# Recognition of BolA by a helical minibinder

The starting design was a 94-residue minibinder that laid two helices against the transcriptional regulator BolA from Holospora.

Target sequence, possibly one domain of the protein: MNFTTDSSVTNVVWVHQQLIQAFPGALVTVTDTRKDDQHLSVHIITALFKDVSLIQRHRQVYSALQGETGYRVHALSLCTQTPEEAS

Starting binder: NLSEKEKLKRLLREAEREQMILLSYAQQAEKSSPEEKEKAEKEALEVMKSVADAPSPPKEGRRFMRKLRRKNKKLAKLYKRLAKKIKKLKKLLQ

Folding the sequences together gives this model.
């Protein structure tokens, strides 16, 4: 399923959609921490991070959020975990 | 037929991407246990060598713990190197 167009959704919704698509089955929580739709807090929990180093997890997340012309969101507070790490 | 300007734009986006990743990783790593933080810093320094000049990896166990406290400064230094590279690339694109 393709997601909505960029102009019709907030960055919170857009980030959530990209991460759910890129990490099937992940538990994704996105919060707009400054109410400016530009400073987001992302928490992503997935078994797909097993045996993936922390920096590579962050690279994978940022890769999923890279648009054709660059990044739509520039300021993320990102927490990546496996389900085991989150329990 | 990639122009020099397009090559510079690509390098700038890559450097900005790496800077964002480094900051994001460092923020999560700071909240980790000392053992997890040390492991994560070793991995980050290895990975980031291929993108930017990085400090030498840490050498010893108890020195790792002391160096881990200093390595917040090393990651900040790496961040500054990336910031300088980004500034230089932006100037070349003027």
């Amino acid at each position: 399923m393709n997601f909505t167009t960029d102009s019709s959704v907030t960055n919170v919704v857009w980030v959530h959609q990209q991460l759910i698509q890129a990490f099937p089955g992940a538990l994704v929580t996105v919060t707009d921490t400054r109410k400016d739709d530009q400073h987001l807090s992302v928490h992503i929990i997935t078994a797909l991070f097993k045996d993936v180093s922390l920096i590579q997890r962050h690279r994978q997340v940022y890769s999923a959020l890279q648009g054709e012309t660059g990044y739509r969101v520039h300021a993320l507070s990102l927490c990546t975990q496996t389900p085991e790490e989150a329990s | 037929n990639l122009s020099e300007k397009e090559k510079l734009k690509r390098l700038l986006r890559e450097a900005e991407r790496e800077q964002m990743i480094l900051l994001s990783y460092a923020q999560q790593a700071e909240k980790s246990s000392p053992e997890e933080k040390e492991k994560a810093e070793k991995e980050a320094l290895e990975v980031m060598k291929s993108v930017a000049d990085a400090p030498s990896p840490p050498k010893e166990g108890r020195r790792f713990m002391r160096k881990l406290r200093r390595k917040n400064k090393k990651l900040a230094k790496l961040y500054k190197r990336l910031a300088k590279k980004i500034k230089k690339l932006k100037k070349l694109l003027q």

The binder's first helix ran from the target's Tyr71 loop, along a helix bearing Leu54, Ile55, His58, Arg59 and Tyr62, to a strand carrying Cys79 and Thr80. Its second helix rested mainly on the target's Ile55.

All structures and binding effects described here were predicted, and none was measured. At each step a script made substitutions in the template, the best binder so far, and the variant was ranked against it.

## The face of the target helix

Step 1 combined I21E and E43D. The binder's Ile21 had packed against the target's His58, Arg59 and Tyr62, and its Glu43 against Ser53. The variant ranked far lower, with no reliable binding mode. Partly burying a carboxylate in place of a hydrocarbon was a plausible cost, although the two changes were not separated.

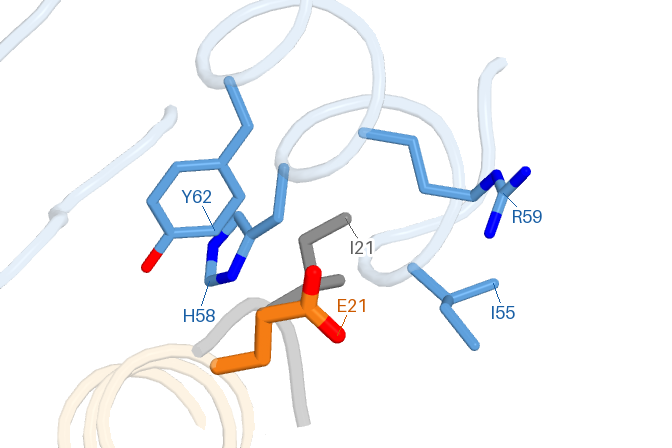
I21E beside the target's Ile55, His58, Arg59 and Tyr62, with the old side chain gray, the new one orange and target residues blue. Here and below, any dashes link polar atoms that lie close in one sampled model; the text goes by what most predictions agree on, which may be fewer bonds.

In step 2, M20F alone replaced a methionine lying on the target's Tyr62, Tyr71 and His74. This ranked far lower, and the complex could not be modelled with confidence. In these surroundings, a rigid ring may have been unable to follow the contour that flexible methionine fitted.

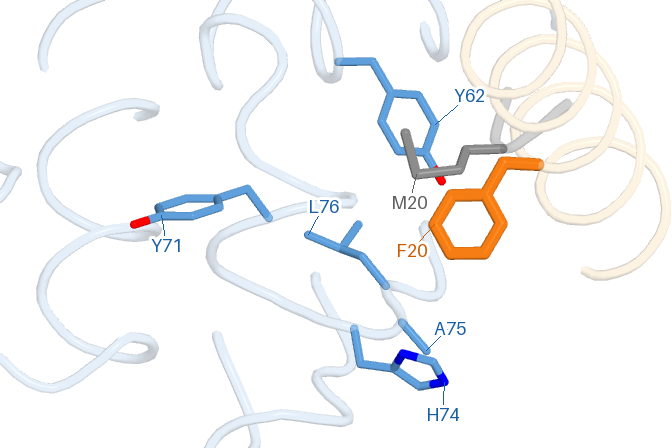
M20F near the target's Tyr62, Tyr71 and His74.

Step 3 brought S24R, Y25W and E43D. Ser24 had hydrogen-bonded to the target's His58 and touched Tyr62, Tyr25 had covered Leu54 and Ile55 while its backbone bonded to His58, and Glu43 had met Ser53. The design ranked far lower and had no dependable placement. Arginine may have crowded the space serine occupied, but it was not tested alone.

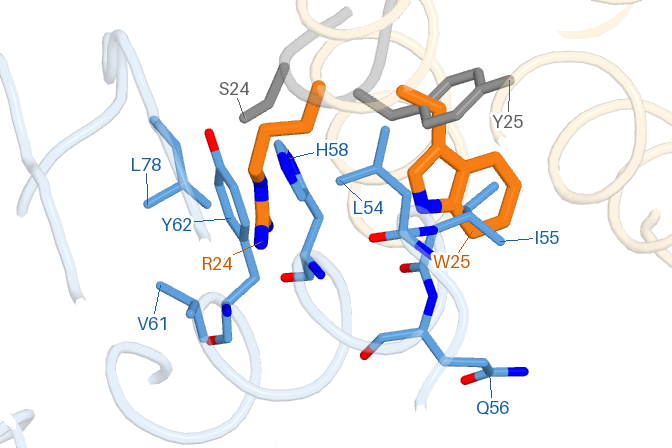
S24R and Y25W laid onto the template's pose, near the target's Leu54, Ile55, His58 and Tyr62.

## The target strand and its neighbours

Step 4 paired Q28G with A40S. The binder's Gln28 had packed on the target's Leu54, His58 and Cys79, and hydrogen-bonded to His58 and to both side chain and backbone of Thr80. Ala40 had only grazed Leu54. The pair ranked far lower, leaving the binder's position uncertain. Glycine could supply none of those side-chain bonds and tends to loosen helices, making it the likelier cause.

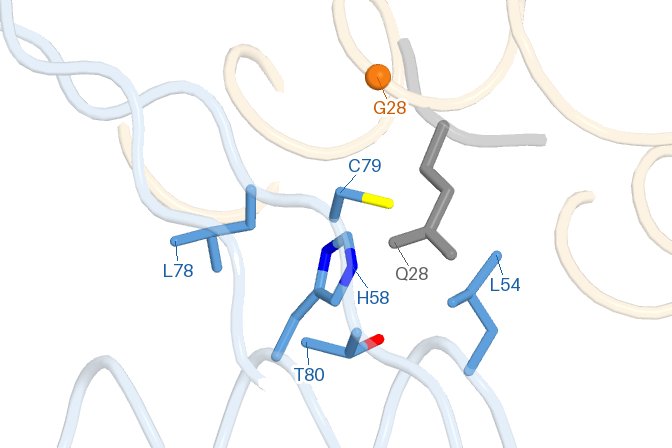
Q28G facing the target's Leu54, His58, Cys79 and Thr80.

Step 5 tried Q28L with V47H, changing the same glutamine and a valine that sat on the target's Ile55 and Arg59. It ranked far lower, and no convincing complex emerged. Leucine offered bulk without hydrogen-bonding groups, though a histidine crowded beside Arg59 could also have contributed.

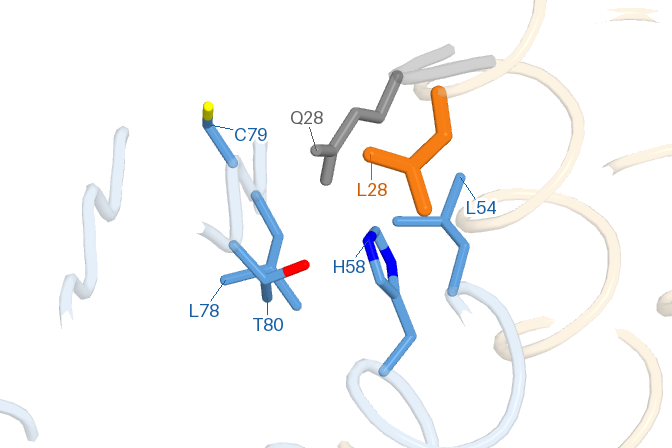
Q28L laid onto the template's pose, by the target's Leu54, His58, Cys79 and Thr80.

Step 6, Y25F, removed the hydroxyl from the binder's ring over the target's Leu54 and Ile55. The variant ranked higher and became the template. Phe25 kept that packing and the backbone bond to His58. Further along, the binder's Arg13 took over contact with the target's Tyr71 from Arg17 and Met20, while Met20 gained Thr69. A less polar ring may have suited the two aliphatic side chains, but the contacts did not clearly explain the gain.

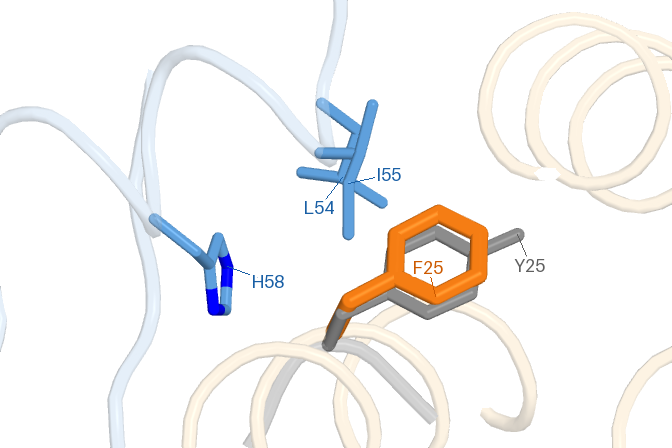
Y25F against the target's Leu54, Ile55 and His58.

In step 7, Q28S shortened the binder residue that bridged the target's His58 and Thr80. It ranked far lower, without a trustworthy pose. Serine was polar but probably too short to reach both partners.

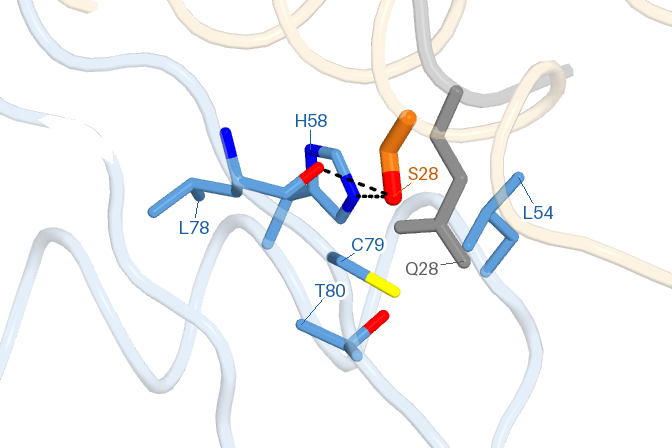
Q28S with the target's Leu54, His58, Cys79 and Thr80.

Step 8 introduced R17I and E43L. In this template Arg17 only brushed the target's Gly67, and Glu43 lay against Ser53. The result ranked far lower and could not be placed reliably. Such light contacts did not account for the fall, although exchanging two charges for greasy side chains may have been unfavorable at the rim.

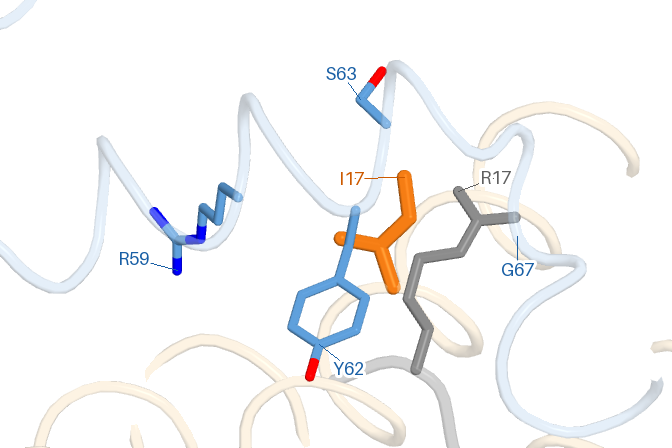
R17I near the target's Arg59, Tyr62, Ser63 and Gly67.

Step 9 joined F25Y to Q28N, restoring the hydroxyl over the target's Leu54 and Ile55 and shortening the amide that bonded to His58 and Thr80. This ranked far lower, with the binding mode unresolved. Tyrosine had been compatible with the starting complex, so asparagine was the stronger suspect.

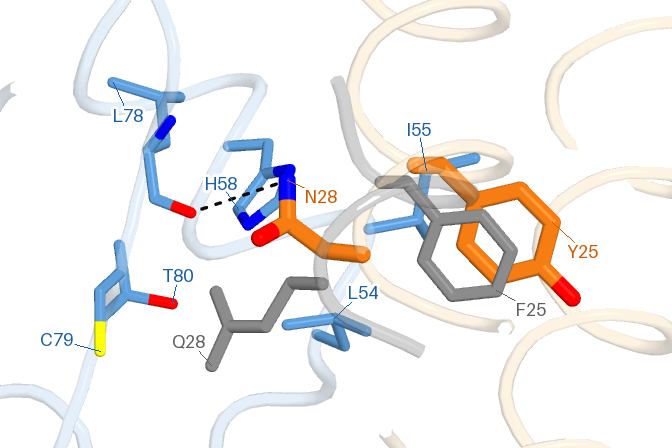
F25Y and Q28N beside the target's Leu54, Ile55, His58 and Thr80.

Step 10 made Q28N alone, altering only the partner of the target's His58 and Thr80. The variant ranked far lower and again lacked a credible pose. Asparagine kept the amide but was one methylene shorter, which suggested that reach mattered as much as polarity.

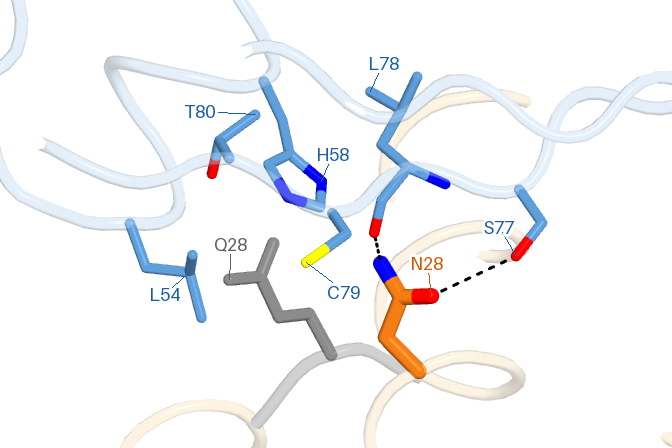
Q28N opposite the target's His58, Cys79 and Thr80.

## Around the target's Ile55 and Arg59

Step 11 comprised E18D, Q27H and A44L. The binder's Glu18 had formed a salt bridge with the target's Arg59, Gln27 had no lasting contact, and Ala44 had packed on Ile55. Together they ranked far lower. Asp18 lost the bridge, His27 found no partner, and Leu44 scarcely met Ile55. The binder's Ala40 also left the target's Leu54, and contacts with the Tyr71 loop shifted. Leucine may have wedged the second helix away, though its effect was not isolated.

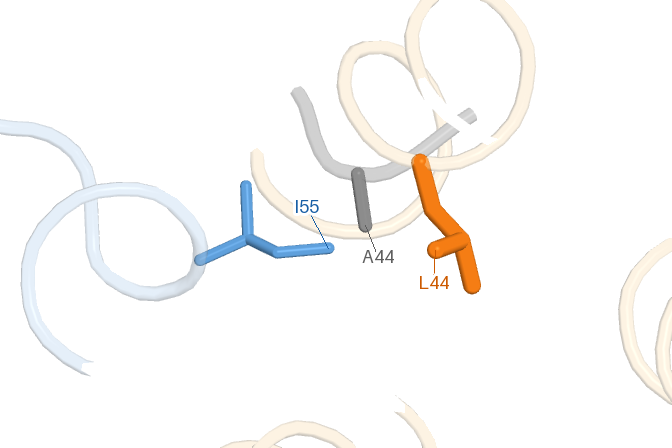
A44L next to the target's Ile55.

Step 12 combined E18D and Q28E, changing the partner of the target's Arg59 and the bridge between His58 and Thr80. It ranked about level, and the template was kept. Asp18 again failed to hold Arg59, while Glu28 retained the hydrogen bonds to His58 and Thr80, presumably because it matched glutamine's length. Losing the salt bridge therefore seemed insufficient to explain the previous fall, unless Glu28 compensated here.

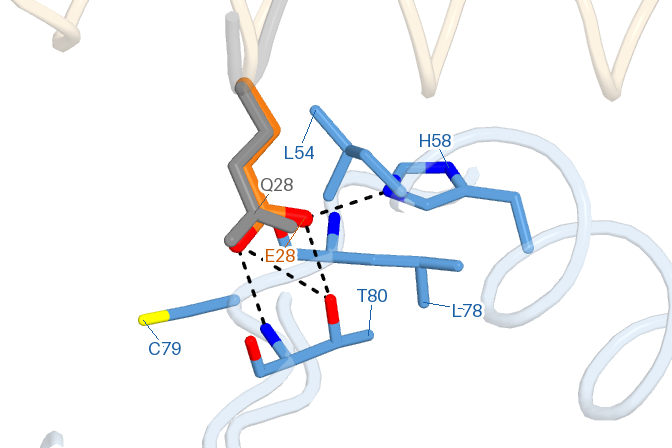
Q28E among the target's Leu54, His58, Cys79 and Thr80.

Step 13 made I21V and V47E. In the template, Ile21 touched the target's Ile55, His58, Arg59 and Tyr62, and Val47 touched Ile55 and Gln56. The pair ranked higher and both were carried forward. Val21 kept all four neighbours. Glu47 still packed on Ile55, and added a hydrogen bond to Ser53 and a salt bridge to Arg59. The binder's Arg17 and Met20 also returned to the target's Tyr71. A second carboxylate beside Arg59 was a plausible benefit, but valine's share was unknown.

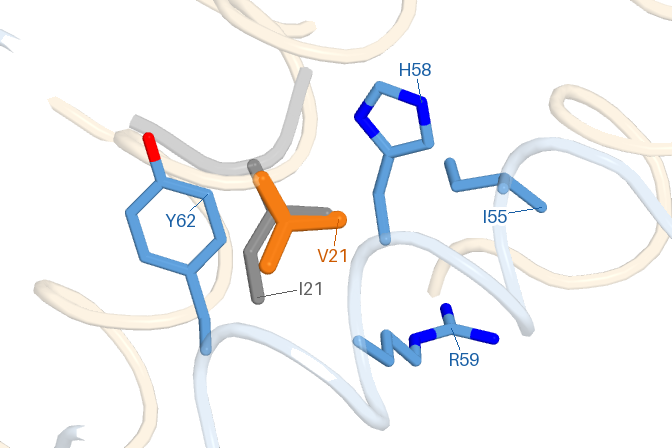
I21V against the target's Ile55, His58, Arg59 and Tyr62.

In step 14, V21E and Q28E replaced the valine with those four neighbours and the glutamine bonded to the target's Thr80. The design ranked lower. Glu28 preserved glutamine's contacts. Glu21 formed a salt bridge with Arg59 but lost Ile55 and His58, and the binder's Glu18 lost its own bridge. The likely problem was that nonpolar packing had been given up merely to exchange one ion pair for another.

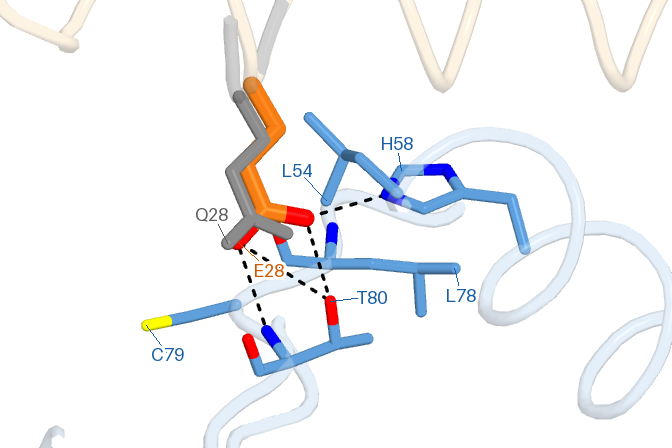
Q28E beside the target's Leu54, His58, Cys79 and Thr80.

## From the target's Leu54 to its Tyr71 loop

Step 15 paired F25H with Q28G, altering the ring on the target's Leu54 and Ile55 and the side chain bonded to His58 and Thr80. It ranked far lower, with no well-defined complex. Glycine had also been present in step 4, so the missing hydrogen bonds may have sufficed, whatever the more polar ring contributed.

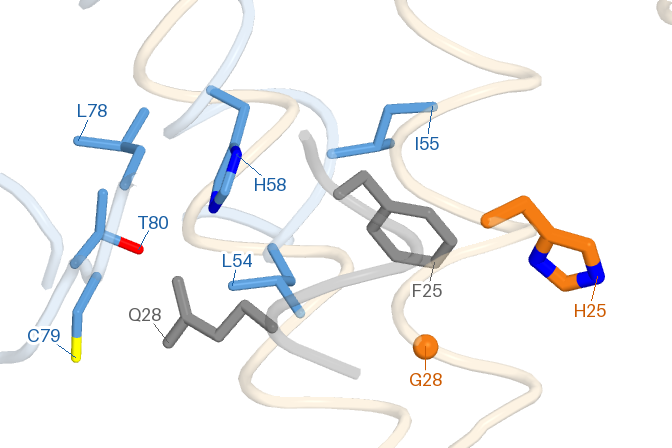
F25H and Q28G laid onto the template's pose, near the target's Leu54, Ile55, His58 and Thr80.

Step 16 used V21A and F25W, shrinking the residue amid the target's Ile55, His58, Arg59 and Tyr62 and enlarging the ring on Leu54 and Ile55. The ranking was essentially unchanged, and neither was adopted. Ala21 kept only His58 and Arg59, Trp25 retained phenylalanine's contacts, and the binder's Arg13 and Glu16 gained contacts with the Tyr71 loop. Tryptophan could thus fit, at least beside alanine, which pointed further toward S24R in step 3.

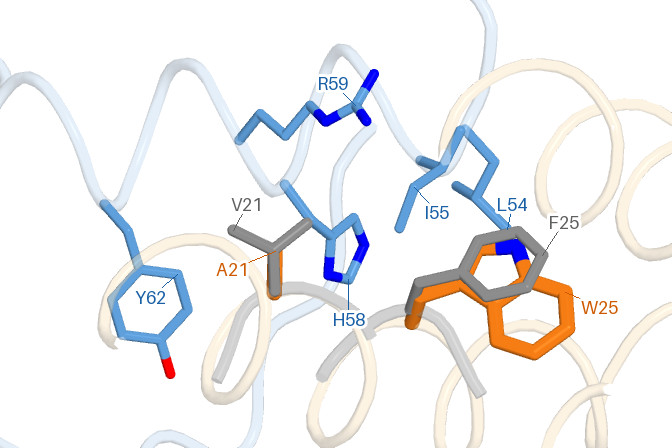
V21A and F25W over the target's Leu54, Ile55, His58, Arg59 and Tyr62.

Step 17 was E43D alone, at the binder's contact with the target's Ser53. It ranked about the same, so the template stood. Asp43 still touched Ser53. Either acid apparently served, making this substitution an unlikely cause of the falls in steps 1 and 3, although the template had since changed.

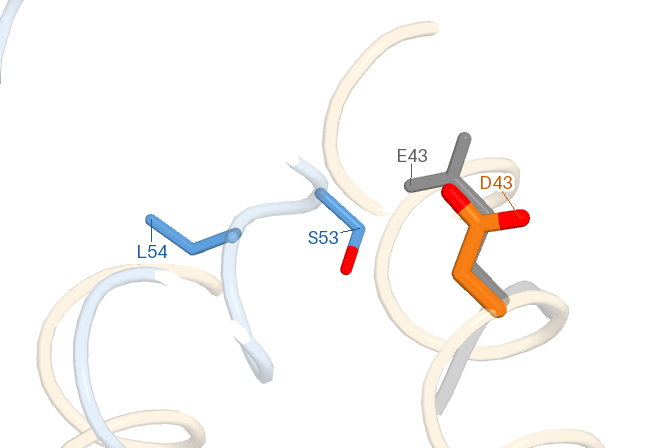
E43D by the target's Ser53 and Leu54.

Step 18 combined R17Q, M20F and L68R. Arg17 had rested on the target's Tyr71 and Met20 on Tyr62 and Tyr71, while the binder's Leu68, in a loop, had no persistent target contact. The variant ranked higher and became the template. Gln17 hydrogen-bonded to the backbone of the target's Gly67 and Thr69, and Phe20 packed on Tyr62, Thr69 and Gly70. The binder's Arg13 bonded to the Gly67 backbone and packed on Tyr71, while Arg68 stayed clear of the target. Since M20F alone had ranked far lower in step 2, the ring probably depended on its surroundings, perhaps on Gln17 holding the loop. No one substitution could be credited.

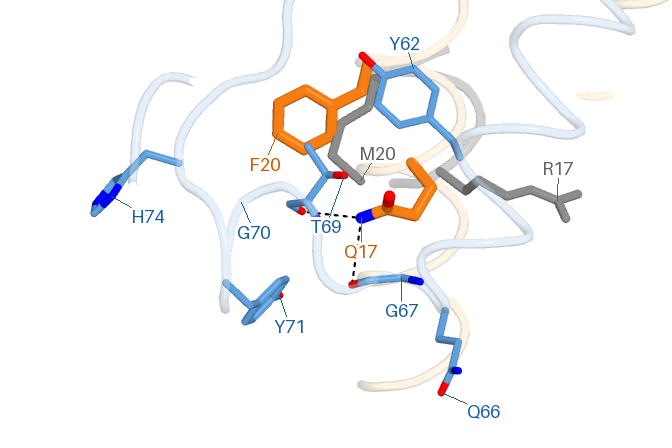
R17Q and M20F beside the target's Tyr62, Gly67, Thr69, Gly70 and Tyr71.

## The assembled interface

This last template was the best design overall. It carried R17Q, M20F, I21V, Y25F, V47E and L68R, ranked far higher than the start, and had a confidently predicted interface.

Final binder: NLSEKEKLKRLLREAEQEQFVLLSFAQQAEKSSPEEKEKAEKEALEEMKSVADAPSPPKEGRRFMRKRRRKNKKLAKLYKRLAKKIKKLKKLLQ

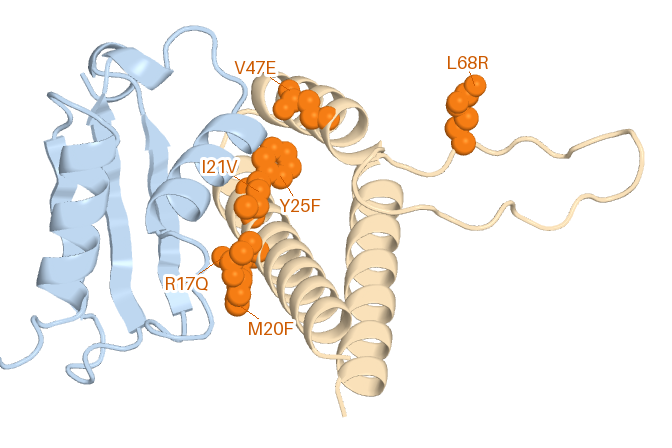
The whole final complex, with the target pale blue, the binder pale orange and side chains that differ from the start as orange spheres.

The predictions favored a long polar side chain at binder position 28, spanning the target's His58 and Thr80. Glutamine served and glutamate kept the same bonds, whereas every variant with glycine, serine, asparagine or leucine there ranked far lower.

Along the target helix, they favored a nonpolar residue such as valine at binder position 21 and an aromatic ring, preferably phenylalanine, at 25 over Leu54 and Ile55. The small Ser24 and Ala44 were retained, and the target's Arg59 was met from either helix by Glu18 and Glu47. At the target loop, the favored arrangement had Arg13 and Gln17 bonding to backbone, with Phe20 alongside.

The predictions argued against glutamate at 21 and against introducing Phe20 on its own into the starting design. With less certainty, because these came only in combinations, they disfavored bulky residues at 24 and 44 and greasy ones at 17 and 43.